Mutating a minibinder against a SnoaL-like protein

The target is a SnoaL-like domain-containing protein from Roseobacteraceae.

Target sequence: MRPPAEIIVEDLLERTGLAIADRCFERFAECVCLPFVVETFEGRLRIETEASMRDWFNRNVDFYDIIGVTDMQRFCISASYRSDTMIVSAYESRLVQHGHRLEREPYMVYTEIRLVAGRWGVWFAQYAIADSDVHNRVLVQASARGALRDAPHPHDAGPGTGI

Starting binder, 74 residues: MTLKDFYEDFLEDVAFIREKVEDKEKARELIRKLRRVYAKMMVNFIENGGELSDEEEEEFVEEVEEILEEVLNS

In silico complex, binder last:
């Protein structure tokens, strides 16, 4: 008997939330499938590789740090199976800034979640953020071109740092 | 109408409920109901490629109106 879809979604929300709070890409990646697609009112981004997913994750965590986010209050609004291996869900997110400030409106996120090799992962997310064009752009921007021009010089054996 | 237009309408309806309903617990319950209605609309809209069927739109309007009538009777 398969579990209620809402249980799977709440588990993914909790695990991704903890991964973001700890800045732990490895735990975040366990909750996502590649290719991963993000869509907002400012555009659409398709992420094909783990390296690109790490860059995307780091840019989003950096954005949250810049605007002072200290907590993300997320909960599943609805979830249902489309098949034994696919769930469609909507959840709400609210950003808490500087401990207690709720200056931003909550927003809804539509997600598609797939079961691959015994593991559920998000592979599509569409963010309905009405009050921040900047947040919408960060979610779908493949690179911060200005920031990349000033990136530190790579070491001989060091990885490229695109953030 | 776009998904952004629908979501802006949602935020306006939430603000209306908060303004009109003095009992905070009742307001939260009405907002929770409204959120589920808008989430269903959003799922239908996205799955249909950016539109609602006539039946989906009629159901959405009726469900929103039912909640807002409950607010006015509070």
């Amino acid at each position: 008997m398969r579990p209620p879809a809402e249980i799977i979604v709440e588990d993914l929300l909790e695990r991704t939330g903890l991964a973001i709070a700890d800045r732990c890409f490895e735990r975040f990646a366990e909750c996502v499938c590649l290719p991963f697609v993000v869509e907002t009112f400012e555009g659409r981004l398709r992420i094909e590789t783990e390296a690109s997913m790490r860059d995307w994750f780091n840019r989003n965590v950096d954005f949250y740090d810049i605007i002072g986010v200290t907590d993300m209050q997320r909960f599943c609004i609805s979830a249902s199976y489309r098949s034994d291996t696919m769930i469609v869900s909507a959840y709400e997110s609210r950003l808490v800034q500087h401990g207690h400030r709720l200056e931003r409106e909550p927003y809804m996120v539509y997600t598609e979640i797939r079961l691959v090799a015994g593991r559920w992962g998000v592979w599509f997310a569409q963010y309905a953020i009405a009050d921040s064009d900047v947040h919408n752009r960060v979610l779908v921007q493949a690179s911060a071109r200005g920031a990349l021009r000033d990136a530190p010089h790579p070491h001989d054996a060091g990885p490229g740092t695109g953030i | 109408m776009t998904l952004k237009d629908f979501y802006e309408d949602f935020l306006e309806d939430v603000a209306f409920i908060r303004e009109k309903v003095e009992d905070k617990e009742k307001a939260r319950e009405l907002i929770r109901k409204l959120r589920r209605v808008y989430a269903k609309m959003m799922v239908n809209f996205i799955e249909n490629g950016g539109e609602l069927s006539d039946e989906e739109e009629e159901e959405f309007v009726e469900e929103v109106e039912e909640i807002l009538e409950e607010v006015l009777n509070s």

Every structure and binding outcome here is computed, and none has been measured.

We begin with L3M, which looks like a much worse binder than the starting design in the prediction. L3, in the binder's first helix, rests against F41 in a target loop, and with methionine there the complex cannot be modelled reliably. Both residues are hydrophobic, so the contact may depend on leucine's compact, branched shape.

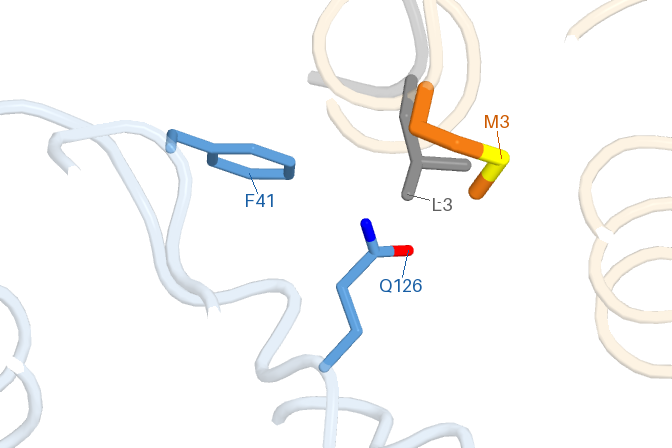
L3M beside target F41 and Q126, with the old side chain gray, the new one orange and target residues blue. Only one of the repeated predictions is pictured each time, with dashes for its possible hydrogen bonds; the description keeps to bonds found in a majority of the models.

If the binder undergoes M42I, the complex is expected to form far less readily. M42, in the second helix, lies against the target's strand residues M108 and Y110. The variant has no dependable placement. Isoleucine branches close to the backbone and probably cannot match methionine's flexible reach.

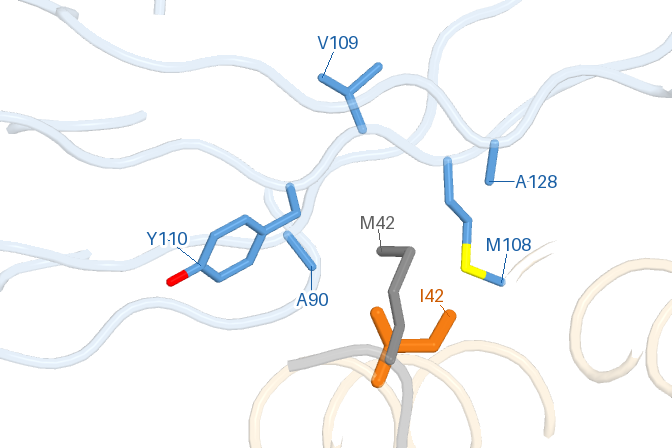
M42I with target M108, V109 and Y110.

The R18Y variant is predicted to bind much less tightly than the starting design. Binder R18, in the first helix, sits near target R94, and removing a positive charge from beside another would ordinarily relieve repulsion. Yet the variant's position on the target is uncertain. The original contact does not explain this result.

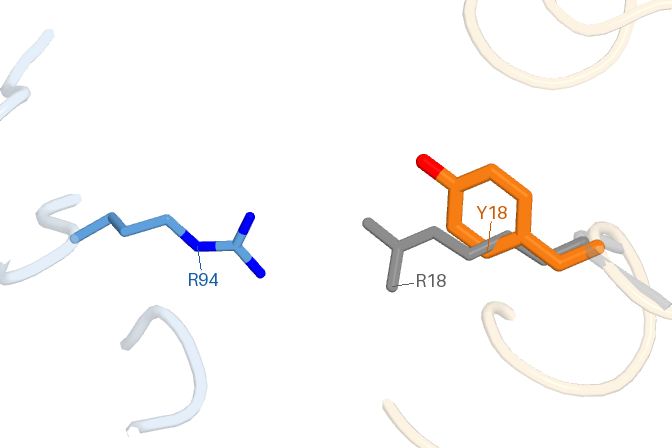
R18Y, overlaid on the earlier design's pose, with target R94.

In the modelled complex, L3Y binds far less favorably. An aromatic ring could in principle stack on target F41, where the leucine rests, but no trustworthy arrangement emerges. Taken with L3M, this suggests a site that suits leucine better than either a flexible chain or a bulky ring.

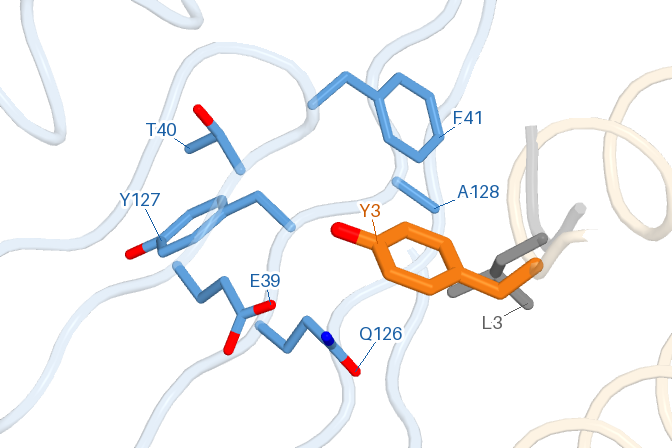
L3Y with target T40, F41, Q126 and A128.

The K4L variant is expected to lose much of its affinity. Binder K4 also leans on target F41, and with leucine in its place the binding geometry is unresolved. Lysine can lay its hydrocarbon stem on a ring while keeping its charged tip in water, a combination that leucine lacks and this site may need.

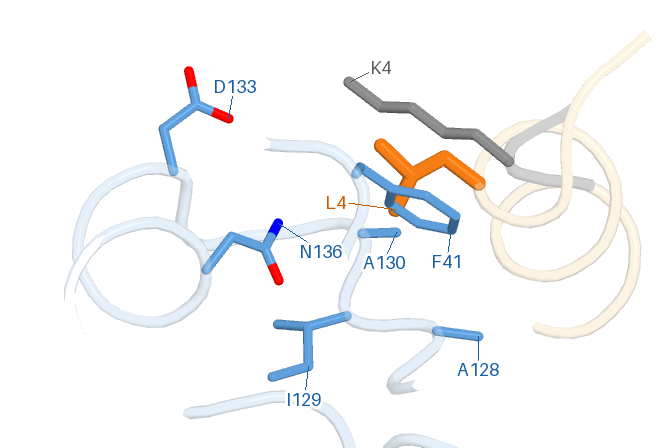
K4L, overlaid on the earlier design's pose, with target F41, I129 and A130.

Y7K looks like a far poorer binder in the prediction. Y7, in the binder's first helix, hydrogen bonds to the target backbone at P106 and M108 and nestles against Y107, M108, A128 and A130. The lysine variant finds no convincing fit. Lysine can donate hydrogen bonds, but it presumably cannot replace the broad face of the ring.

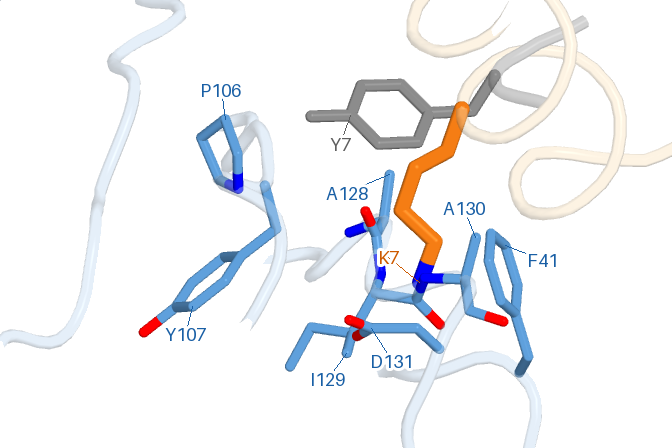
Y7K, overlaid on the earlier design's pose, with target P106, Y107, A128 and A130.

With V43I, the complex is expected to form more readily. V43, in the binder's second helix, touches the target's strand residues V88 and Y110. Isoleucine keeps Y110 and meets A90 in place of V88. It retains valine's branch at the beta carbon and adds a carbon, which plausibly fills this hydrophobic patch better. The V43I variant becomes the best design so far, and the following mutations are made on it.

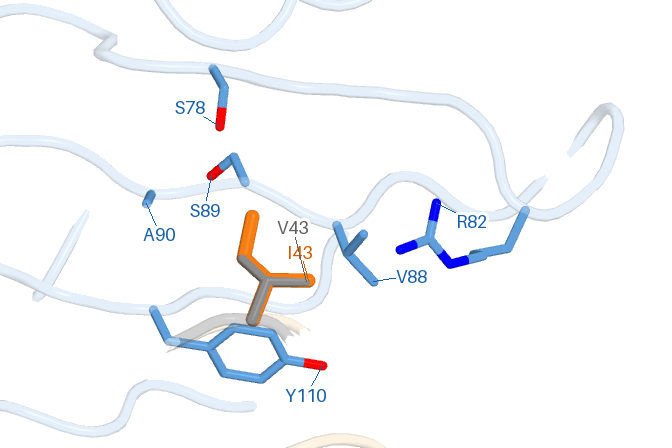
V43I with target V88, A90 and Y110.

The A39S variant is predicted to bind much less tightly than the best design so far. Position 39, in the binder's second helix, contacts target I77 both before and after the mutation, and binder R18 even gains a salt bridge with target E105. The contacts alone therefore do not account for the loss. One possibility is that a hydroxyl is costly to bury against a hydrophobic side chain.

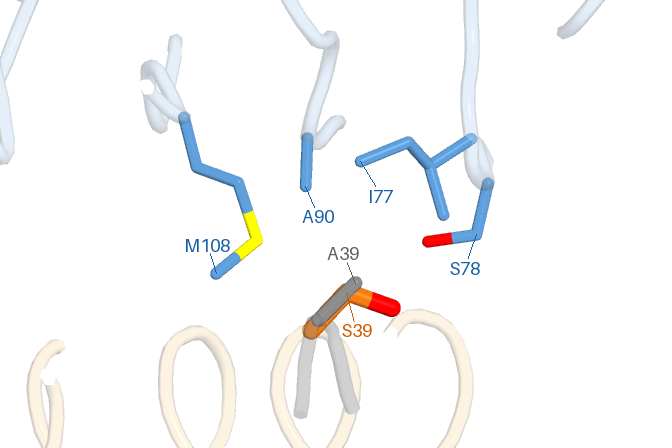
A39S with target I77, S78 and A90.

In the computed complex, I46F binds less favorably than the best design so far. I46, in the binder's second helix, lies against target Y110 and Q126, and phenylalanine keeps these while reaching F124. Elsewhere, binder R18 pairs with target E105, but binder Y7 loses its hydrogen bond to the P106 backbone. The larger ring may shift the binder enough to disturb its other helix, so added contact need not mean a better fit.

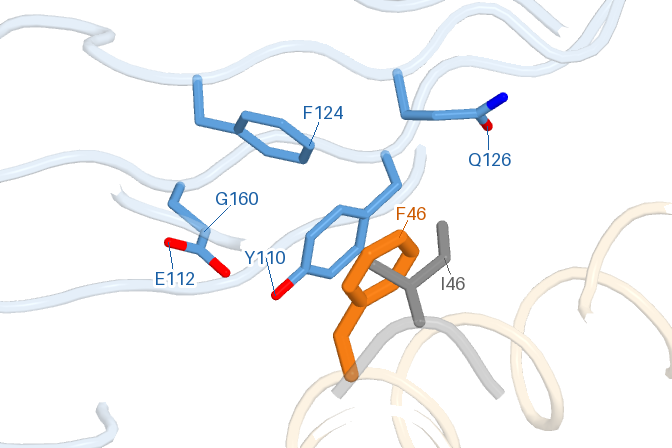
I46F with target Y110, F124 and Q126.

The Y7N variant is expected to suffer a large drop in affinity. The tyrosine's hydrogen bond to the target's P106 backbone and its packing against Y107, M108, A128 and A130 give way to a mere brush with A128. Binder I46 also loses target Q126, while binder K4 gains packing and a salt bridge with target D131. That ion pair apparently cannot make up for the missing ring.

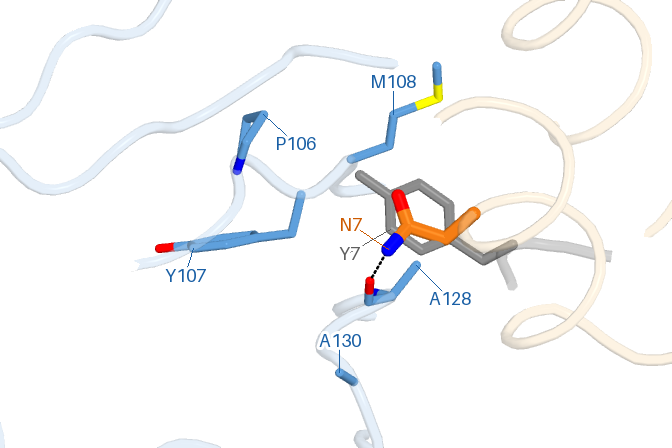
Y7N with target P106, Y107, M108, A128 and A130.

As modelled, E47D looks like a much weaker binder than the best design so far. E47, in the binder's second helix, forms a salt bridge with target R82 and lies against Y110. With aspartate, the complex has no reliable structure. The charge is unchanged but the side chain is a methylene shorter, which suggests that reach matters here.

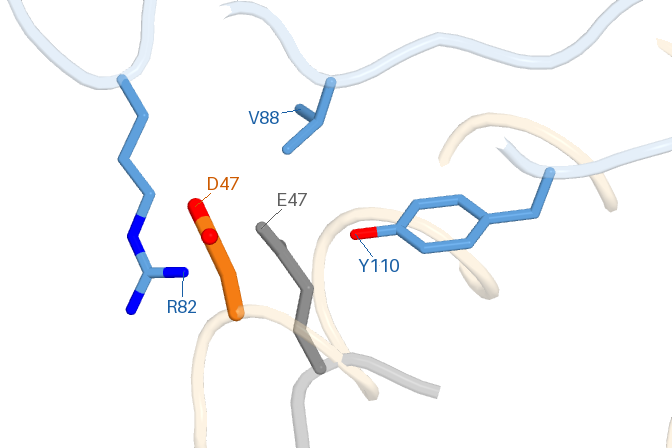
E47D with target R82, V88 and Y110.

If the binder carries I46E, the complex is predicted to form much less readily. Glutamate still touches target Y110 and Q126, as isoleucine does, and binder Y7 picks up target F41. The likely cost is chemical, since a carboxylate now sits against an aromatic ring with no salt bridge to offset its loss of water. Together with I46F, this points to a medium-sized hydrophobic residue at 46.

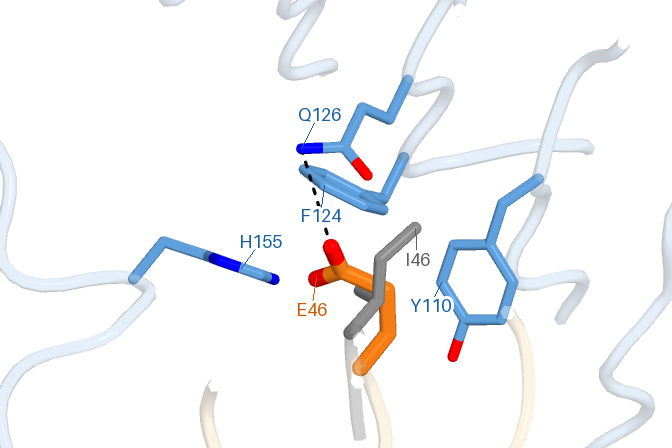
I46E with target Y110, F124, Q126 and H155.

The A39L variant is computed to bind far less tightly than the best design so far. Where the binder's alanine sits against target I77, leucine leaves the prediction without a credible complex, perhaps because it has too little room. With serine also disfavored, the position seems to need a side chain that is both small and nonpolar.

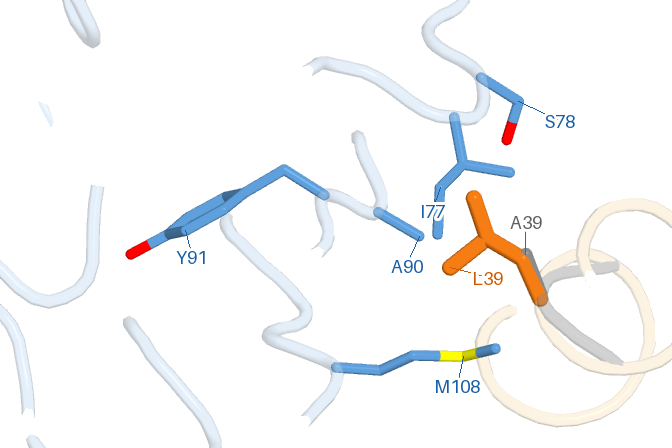
A39L, overlaid on the earlier design's pose, with target I77, A90 and M108.

In the model, K4I binds much less favorably than the best design so far. The lysine lies along target F41, whereas the isoleucine variant cannot be placed with any certainty. This echoes K4L and suggests that touching an aromatic residue does not make a position suitable for a branched hydrophobic side chain.

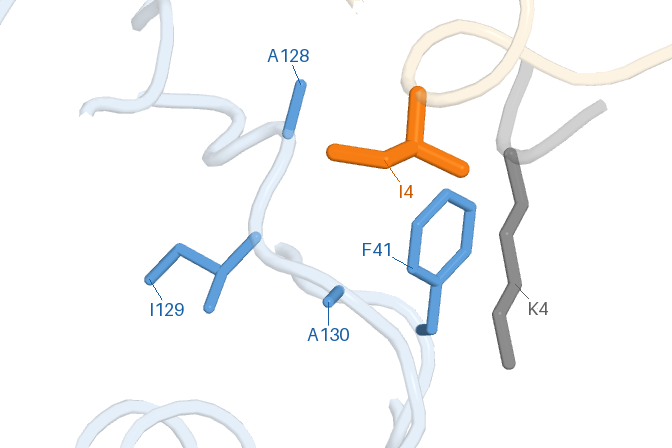
K4I with target F41, A128, I129 and A130.

The I43L variant is expected to give up a great deal of affinity. Binder I43 fits against target A90 and Y110, and its isomer leucine yields no dependable binding mode. The two differ in where they branch, so the patch seems to favor the beta branch that valine and isoleucine share.

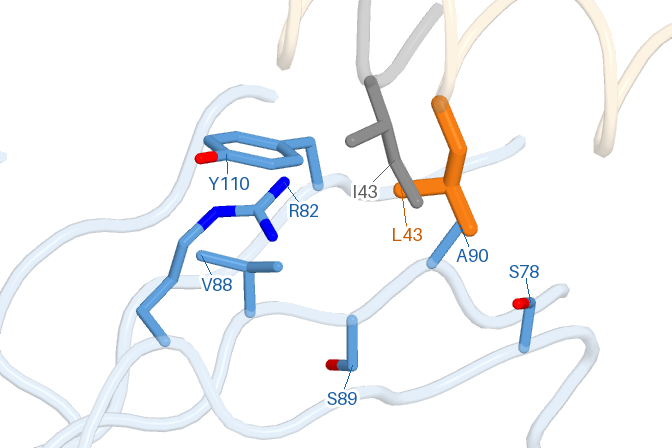
I43L with target V88, A90 and Y110.

R35F looks, by prediction, like a far worse binder than the best design so far. R35, in the binder's second helix, stretches over the target's strand residues F75, I77, E92 and M108 and forms a salt bridge with E92. The phenylalanine variant has no well-defined position on the target. A ring might suit the hydrophobic neighbors, but it cannot pair with the acid as arginine does.

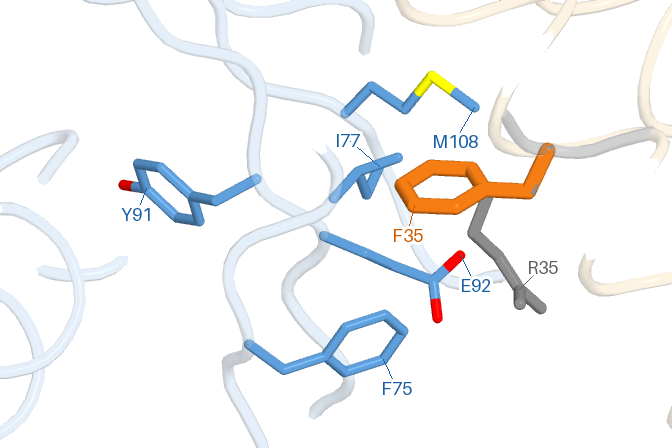
R35F, overlaid on the earlier design's pose, with target F75, I77, E92 and M108.

With I43F, the complex is expected to form far less readily. The isoleucine's fit against target A90 and Y110 is not replaced by any reliable arrangement. Phenylalanine is bulkier and, like leucine, has no beta branch, so the predicted gain from V43I probably reflects shape more than size.

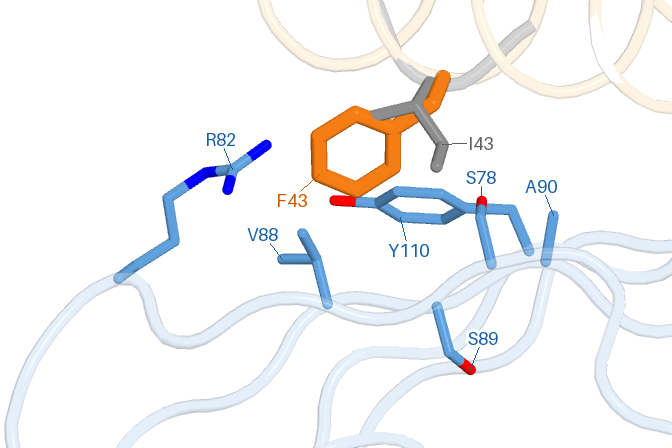
I43F, overlaid on the earlier design's pose, with target V88, A90 and Y110.

The Y7M variant is predicted to bind much more weakly than the best design so far. Methionine has neither the hydroxyl nor the flat ring of the tyrosine, which bonds to the target's P106 backbone and covers Y107, M108, A128 and A130. The resulting complex is poorly determined. Since charged, polar and hydrophobic replacements all fare badly, the site seems to call for tyrosine's particular combination.

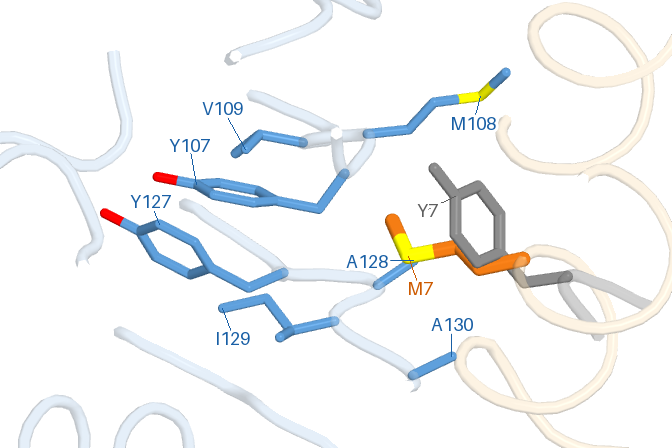
Y7M, overlaid on the earlier design's pose, with target Y107, M108, A128 and A130.

In the modelled complex, F10Y binds far more favorably than the best design so far. F10, in the binder's first helix, rests on target M108. Tyrosine keeps that contact and adds a hydrogen bond to target E92, the acid that binder R35 also engages. Binder Y7 regains its hydrogen bond to the M108 backbone as well. The hydroxyl appears to supply a polar partner without sacrificing any packing, and the mutation is kept.

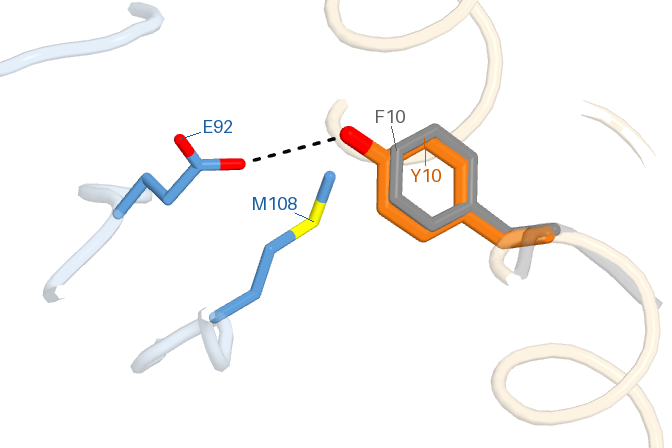
F10Y with target E92 and M108.

The best design overall is F10Y/V43I. It is predicted to bind far better than the starting design, with a confidently modelled interface.

Its sequence is: MTLKDFYEDYLEDVAFIREKVEDKEKARELIRKLRRVYAKMMINFIENGGELSDEEEEEFVEEVEEILEEVLNS

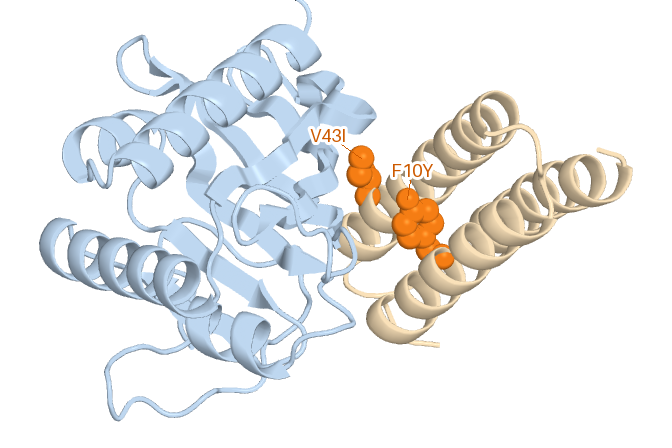
The whole final complex, with the target pale blue, the binder pale orange and the side chains changed by F10Y/V43I as orange spheres.

What this target wants, as far as the predictions go, is two helices fitted closely to its strands around I77, M108 and Y110, with polar bonds to E92, R82 and the backbone. On the binder's first helix, they favor tyrosine at 7, for its packing and its bonds to the P106 and M108 backbone, and tyrosine at 10, to cover M108 while reaching E92. Leucine at 3 and lysine at 4 are preferred against target F41. Arginine at 18 is favored over tyrosine, for unclear reasons.

On the second helix, the predictions favor arginine at 35 to pair with target E92, and glutamate at 47, long enough to reach target R82. Between them they favor nonpolar residues of particular shapes: a small alanine at 39 against I77, a flexible methionine at 42 over M108 and Y110, a beta-branched isoleucine at 43 against A90 and Y110, and isoleucine at 46 against Y110 and Q126.

They disfavor extra bulk at 3, 39 and 46, leucine or a ring at 43, polar groups at 39 and 46, branched hydrophobic residues at 4, and the loss of the ring at 7 or of either salt bridge. Even conservative swaps often carry a large predicted cost, and the favored mutations are small additions that preserve the shape of the original side chain.